The target was a DUF1311 domain-containing protein from Microvirga. Its binding site was a largely hydrophobic surface formed by helices and neighbouring loops, and the binder was a nanobody of 122 residues. All structures and binding effects described here were computed, and none was measured.

Target sequence: MRYLPLAILVIIAASSTARAEDFCEGTTQYDMNMCAGREFEKTDKAMNERYAKLMKRLDPEDQVKLRQAQKAWVSYRQKMCEFEASGLGTVRSTIFAGCLTFITEGRIKYLEGHLNCEEGDLSCKGRSSDQN

Starting nanobody: QVQLVESGGGLVQAGGSLRLSCAASGSISGIFMIGWYRQAPGKQRELVAVIMSKGPRYYADSVEGRSTISSDNAKNTVYLQLSSLKPEDTAVYYCNALAFKSSPGVTIVMYWGQGTQVTVSS

Modelled complex:
Amino acid sequence: MRYLPLAILVIIAASSTARAEDFCEGTTQYDMNMCAGREFEKTDKAMNERYAKLMKRLDPEDQVKLRQAQKAWVSYRQKMCEFEASGLGTVRSTIFAGCLTFITEGRIKYLEGHLNCEEGDLSCKGRSSDQN
Amino acid sequence: QVQLVESGGGLVQAGGSLRLSCAASGSISGIFMIGWYRQAPGKQRELVAVIMSKGPRYYADSVEGRSTISSDNAKNTVYLQLSSLKPEDTAVYYCNALAFKSSPGVTIVMYWGQGTQVTVSS
């Protein structure tokens, strides 16, 4: 007599959600937009991680100044890319997302400049004994 | 600076095929997308196809199903294969590269080739 163990039917409903990973191999305008948007989301997250790390190193007065500068810069990023991508027709939304990524990569370099201080550099705001 | 050189245009009969090439040189690491545009006499320049550096492709409705855009990164070259050509495909075909430049903030920079003539006869 063969034992048939209780088969727990594990329905893997991953097939429909796996399409999010395929946007960067697609051939539609929607696929282009989603691929470029995903790249921006990754880049924006990376920037916010550096921002948070730098904030932890700053005294309270510099924290206020950087928070205000970062808020203004986020608004500037949006408006500048709206202006640069305007009038570009069919691929405008994709180019807009690419613009956001590009300018955000520049912000990451700026923040890293204050995180990766050379010893004795008083102009480097993230100078702490906890530098890696 | 990016330089683009198109080739592969010419005269072809309706129903025929052509492969257009766009060789890129210079500061090409910053290119976000490369595309093909065309301009027929008396008409506005229109998008034909694009390929993004991250992989996605797009085709205008007028050439969808009759065209393939591809790249050869070892040669820094983008190709446009056109098939089932029609007289209305007659135009100068331009390669375009779009890049971002850091110049207080961000600037979109477009580079254009000189164009290659495609003529489709009946």

Residues are numbered sequentially along each chain, not by an antibody scheme. In the starting model, the nanobody's CDR2 loop lay against target Cys24, Met32 and Cys35 and formed a backbone hydrogen bond with target Gly26. CDR1 and CDR3 shared the target helix that carries Ile95, Gly98 and Phe102, while CDR3 also reached target Glu84. This nanobody was the first working design, meaning the best so far, from which each variant was made and against which it was judged.

The first variant combined Gly55Asp, Leu98Arg and Val106Ala, and predicted affinity fell sharply. Binder Leu98 had rested on target Ile95, and Val106 on target Cys99, Phe102 and Ile103. No reliable pose emerged, so the new contacts were unknown. Putting a charge against a hydrophobic patch and trimming a side chain that covered another were both plausible costs.

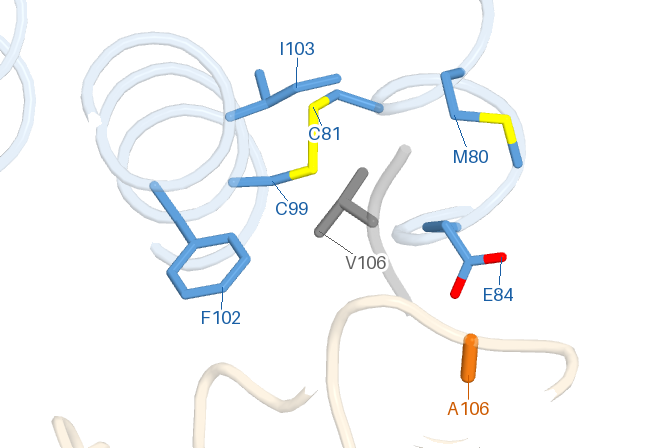
Val106Ala is overlaid on the earlier pose, with the old side chain gray, the new one orange and target residues, including Cys99, Phe102 and Ile103, blue. Throughout, dashed lines are the polar contacts of just the one model drawn; the text counts only contacts that most of the models share.

Leu98Met, Ser102Asn, Pro104Asp and Thr107Ala together brought a large predicted loss. Binder Leu98 and Ser102 had contacted target Ile95 and Phe102, respectively, while the other two residues only grazed the target. The variant could not be placed with confidence. Losing proline may have loosened CDR3, since a residue can shape a loop while making little contact itself.

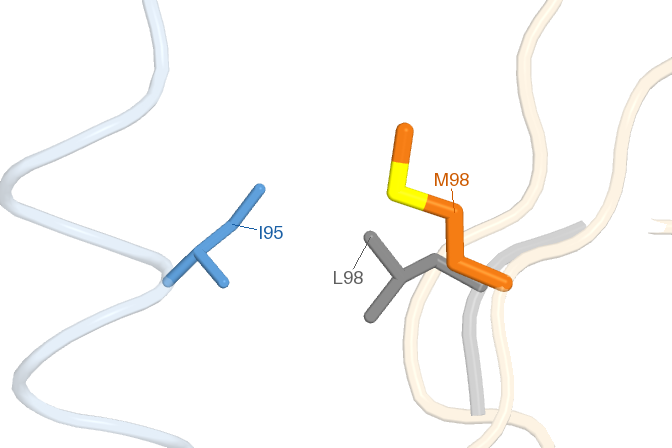
Leu98Met is shown beside target Ile95.

Pro56Gly, Tyr58Arg and Ser102Arg were predicted to diminish binding greatly. Binder Pro56 had nestled against target Cys24, Met32 and Cys35, and Tyr58 against target Gln29, Met32 and Thr90. Glycine offers no side chain for packing and arginine brings a charge, so CDR2 may have lost its fit around target Met32, although no dependable model showed this.

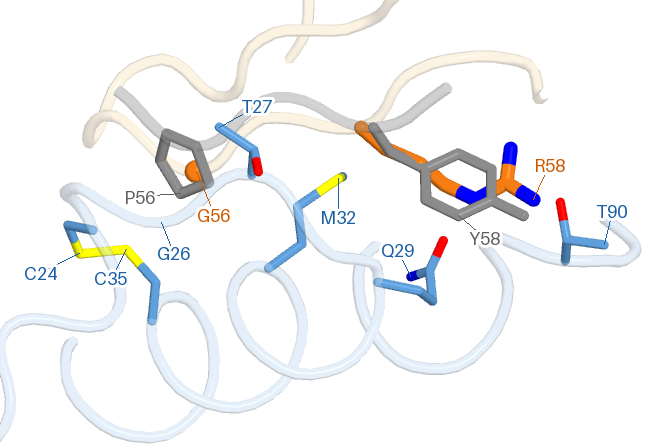
Tyr58Arg and Pro56Gly appear with target Cys24, Gln29, Met32, Cys35 and Thr90.

With Lys54Arg, Arg57Phe and Phe100Tyr, predicted affinity dropped steeply. Binder Lys54 had lain against target Glu39, Arg57 had made the backbone bond to target Gly26, and Phe100 had covered target Ile95, Gly98, Cys99 and Phe102. The new pose was uncertain. Tyrosine adds only a hydroxyl to phenylalanine, but burying that group without a partner can be costly.

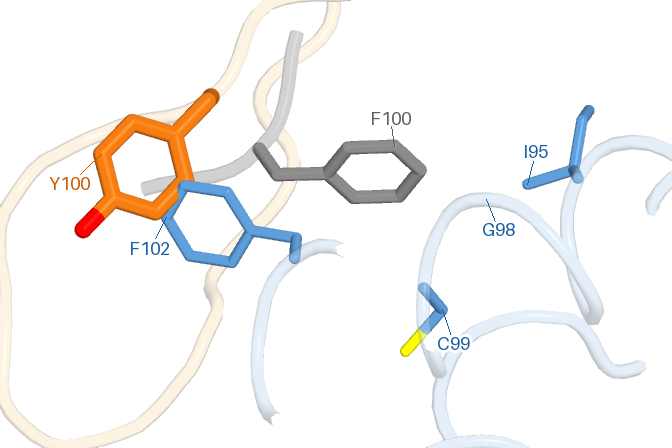
Phe100Tyr, superimposed on the earlier pose, faces target Ile95, Gly98, Cys99 and Phe102.

The next variant carried Phe32Leu, Arg57Tyr and Phe100Val, and the predicted loss was large. Binder Phe32 had sat on target Thr94 and Gly98, along the helix that binder Phe100 also covered. A glycine leaves a shallow space on a helix that a flat ring can fill, and smaller branched side chains perhaps filled it poorly. No trustworthy pose was available to check.

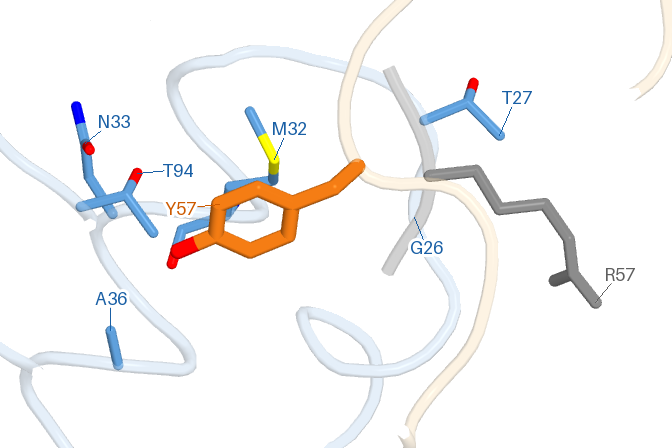
Arg57Tyr is laid onto the earlier pose with target Gly26, Thr27 and Met32.

Pro56Ala, Arg57Thr and Ile108Val were predicted to boost binding, and this variant became the working design. Binder Ala56 kept proline's packing partners and added a backbone hydrogen bond to target Cys24. Unlike proline, alanine has a backbone NH to donate, which suggested a reason for the gain, though the mutation was not tested alone. Binder Thr57 preserved the bond to target Gly26, and Val108 held target Glu84 but lost target Ile95. Nearby, binder Met52 gained target Cys35 and Ala36, and binder Lys54 reached target Cys24.

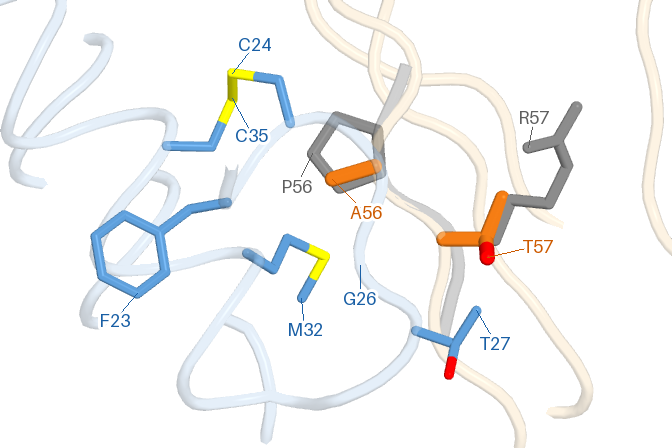
Pro56Ala and Arg57Thr are drawn with target Cys24, Gly26, Met32 and Cys35.

Adding Phe32Arg, Gly55Arg and Phe100Val made predicted affinity fall far below that of the new working design. Both binder rings that had covered target Gly98 were gone, and an arginine replaced the glycine that had skimmed target Cys24. The complex could not be modelled reliably, leaving lost aromatic packing and added charge as possible causes.

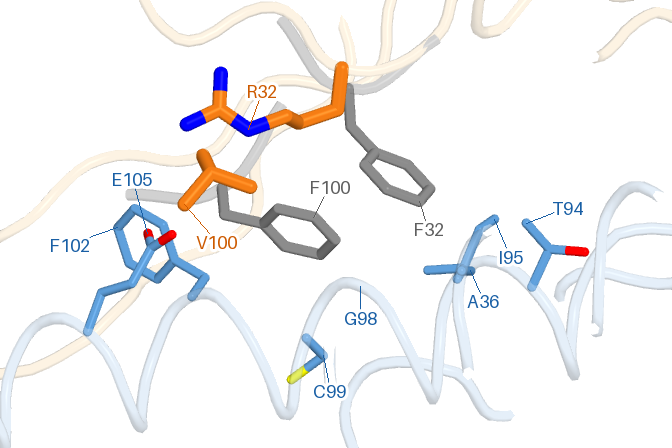
Phe32Arg and Phe100Val are overlaid on the earlier pose near target Thr94, Ile95, Gly98 and Phe102.

Gly55Trp, Ala56Phe and Val108His produced a heavy predicted loss. Binder Ala56 had fitted against target Cys24, Met32 and Cys35, while Val108 had engaged target Glu84. No convincing pose was found. Two bulky rings in the CDR2 turn may have prevented the close approach that backbone hydrogen bonds require.

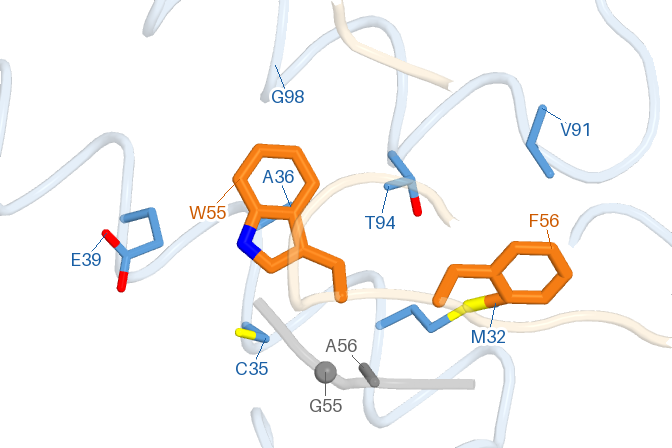
Ala56Phe and Gly55Trp are shown with target Met32, Cys35, Ala36 and Glu39.

When Val50Thr, Gly55Ser, Pro104Leu and Gly105Asn were introduced, predicted affinity fell a long way. Binder Val50 had touched target Met32, and threonine has a similar shape but is more polar. The other three residues had made only marginal contact. With the pose unresolved, one possibility was that replacing two glycines and a proline disturbed the loop turns.

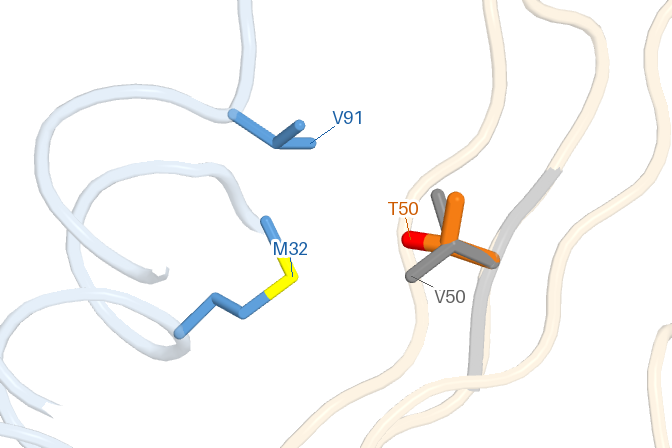
Val50Thr is placed on the earlier pose beside target Met32 and Val91.

Phe32Tyr, Val50Ile and Tyr58Met gave a predicted gain and were carried forward. Binder Tyr32 stayed on target Gly98 while exchanging target Thr94 for Ile95. Binder Ile50 retained target Met32 and also reached Val91, and binder Met58 kept target Gln29, Met32 and Thr90 while giving up Thr28. Elsewhere, binder Met33 picked up target Thr94, and binder Thr57 formed a backbone hydrogen bond with target Thr28. The flexible methionine may have let CDR2 settle against the target loop, but the credit belonged to the set.

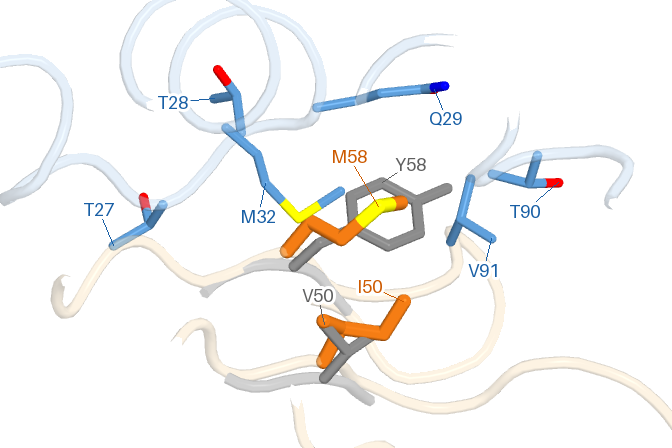
Tyr58Met and Val50Ile appear among target Thr28, Gln29, Met32, Thr90 and Val91.

With Ile34Leu, Ile50Val, Leu98Ile and Ser102Asp, predicted affinity rose, and all four entered the working design. Binder position 34 had no steady target contact before or after. The restored Val50 kept target Met32 and Val91, so that reach did not require isoleucine. Binder Ile98 and Asp102 still met target Ile95 and Phe102, respectively. These unchanged contacts did not explain the gain. Subtle repacking was possible, since binder Met33 gained target Met32 and binder Val108 gained target Ile95, although binder Met52 lost target Thr94.

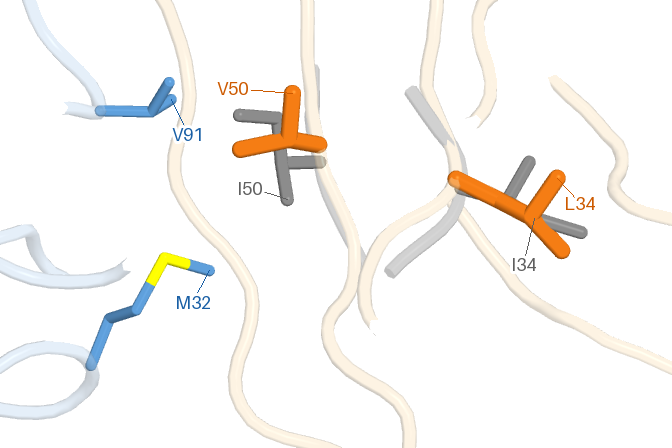
Ile50Val and Ile34Leu are drawn with target Met32 and Val91.

Tyr32Gln, Lys54Asn, Thr57Tyr and Thr107Gly were predicted to diminish binding severely. Binder Gln32 made no lasting contact where tyrosine had covered target Ile95 and Gly98. Binder Asn54 merely brushed target Cys35, whereas the longer lysine had spanned target Cys24, Cys35 and Glu39. Binder Tyr57 leaned on target Thr27 but lacked threonine's hydrogen bonds to target Gly26 and Thr28, and position 107 remained peripheral. New contacts, including a backbone bond from binder Tyr59 to target Thr27, apparently could not compensate.

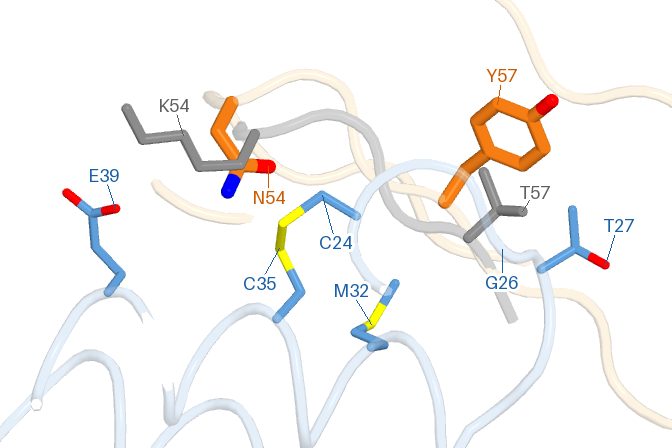
Thr57Tyr and Lys54Asn are shown with target Cys24, Gly26, Thr27, Cys35 and Glu39.

Tyr32Asp, Thr57Ala and Gly105Ile led to a large predicted loss. Aspartate replaced the binder ring on target Ile95 and Gly98 with a small charged group. Binder Thr57 had made an additional bond to the backbone of target Gly26, presumably through the hydroxyl that alanine lacks. Either change could have mattered, as could added bulk at position 105, but the pose was too uncertain to tell.

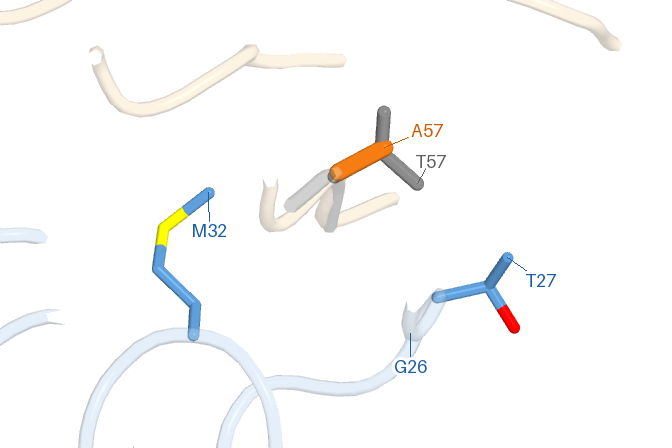
Thr57Ala is superimposed on the earlier pose near target Gly26, Thr27 and Met32.

After Tyr32Leu, Met58Phe and Ile98Leu, predicted affinity plunged. No reliable complex was obtained. Leucine at binder position 98 had contacted target Ile95 in earlier working designs, so suspicion fell more on the lost ring at 32 or on phenylalanine at 58. The latter has neither methionine's flexibility nor tyrosine's hydroxyl, which might matter beside the polar target residues Gln29 and Thr90.

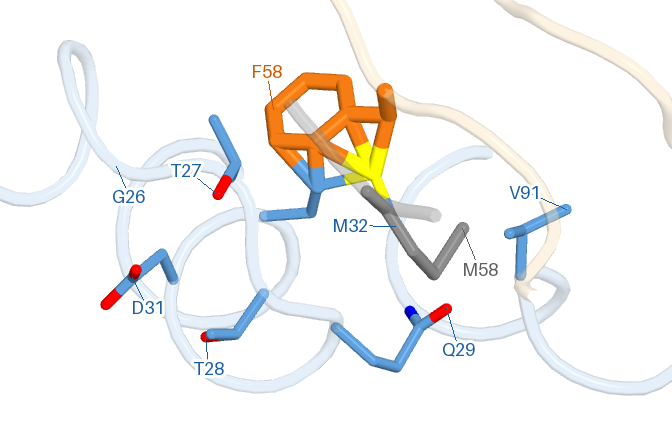
Met58Phe appears with target Thr28, Gln29, Met32 and Val91.

A variant bearing Tyr32Met, Ile51Lys, Met52Tyr and Phe100Gln was predicted to bind far more weakly. Binder Met52 had fitted against target Met32, Cys35 and Ala36, where a rigid tyrosine might crowd. The variant also lost both rings over target Gly98 and gained a charge at binder position 51, which had hardly touched the target. Without a credible pose, these remained guesses.

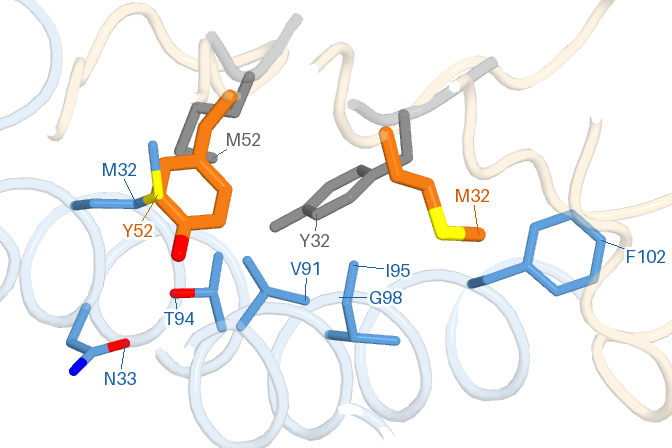
Met52Tyr and Tyr32Met are laid onto the earlier pose with target Met32, Thr94, Ile95 and Gly98.

Tyr32Phe, Lys101Glu and Thr107Val gave a predicted loss, so the working design stood. Binder Phe32 kept target Ile95 and Gly98 and added Thr94, while binder positions 101 and 107 stayed at the fringe. The contacts that disappeared lay elsewhere, between binder Leu47 and target Thr90 and between binder Lys54 and target Glu39. This suggested a shift in how the nanobody sat, which could not be traced to any one mutation.

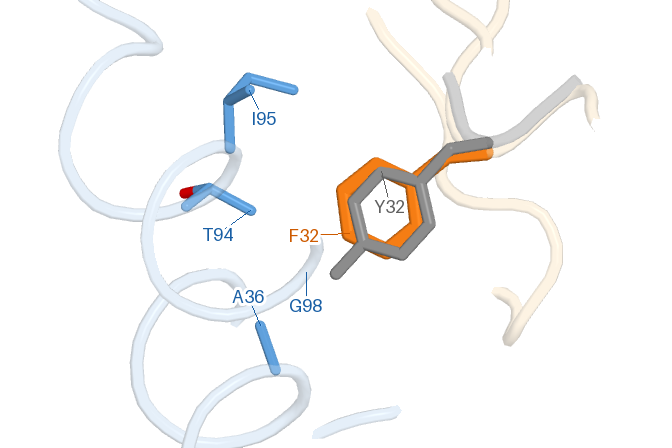
Tyr32Phe is shown with target Ala36, Thr94, Ile95 and Gly98.

The best design overall carried Phe32Tyr, Ile34Leu, Pro56Ala, Arg57Thr, Tyr58Met, Leu98Ile, Ser102Asp and Ile108Val, with position 50 back at valine. It showed a large predicted gain over the starting nanobody, and its interface was modelled with confidence.

Final nanobody: QVQLVESGGGLVQAGGSLRLSCAASGSISGIYMLGWYRQAPGKQRELVAVIMSKGATMYADSVEGRSTISSDNAKNTVYLQLSSLKPEDTAVYYCNAIAFKDSPGVTVVMYWGQGTQVTVSS

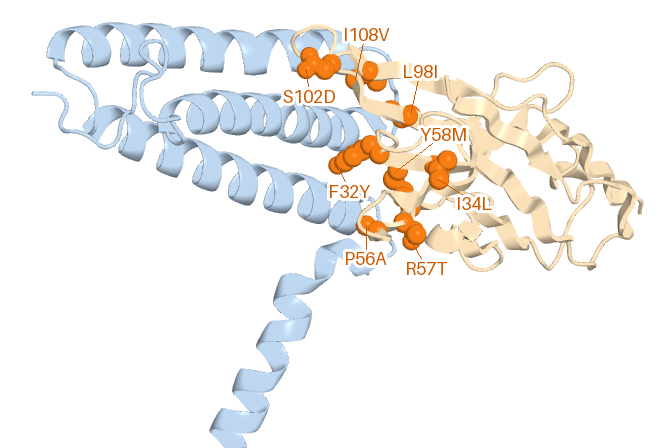
The whole final complex is shown with the target pale blue, the binder pale orange and the side chains that differ from the start as orange spheres.

For this target, the predictions favored hydrophobic cover over the helices combined with backbone hydrogen bonds along target Cys24, Gly26 and Thr28. Those bonds came from a small alanine at binder position 56 and a threonine at 57. Around target Met32, the preferred binder residues were methionines at 33, 52 and 58 and valine or isoleucine at 50, with the long Lys54 reaching target Glu39 and framework Leu47 meeting target Thr90.

Along the target helix from Ile95 to Ile103, the predictions favored aromatic rings at binder positions 32 and 100, tyrosine and phenylalanine in the best design. Branched hydrophobic residues at binder positions 98, 106 and 108 completed the cover, and the backbone of 108 bonded to target Glu84. Aspartate was tolerated at binder position 102.

Because mutations always came in groups, the cautions are patterns rather than isolated effects. Large predicted losses accompanied every variant that replaced binder Phe100 or Gly55, removed the ring at 32, or put an aromatic residue at 56 or 57. The predictions therefore favored keeping the rings on the helix, keeping arginine away from target Ile95, and leaving the CDR2 turn compact enough to meet the target's backbone.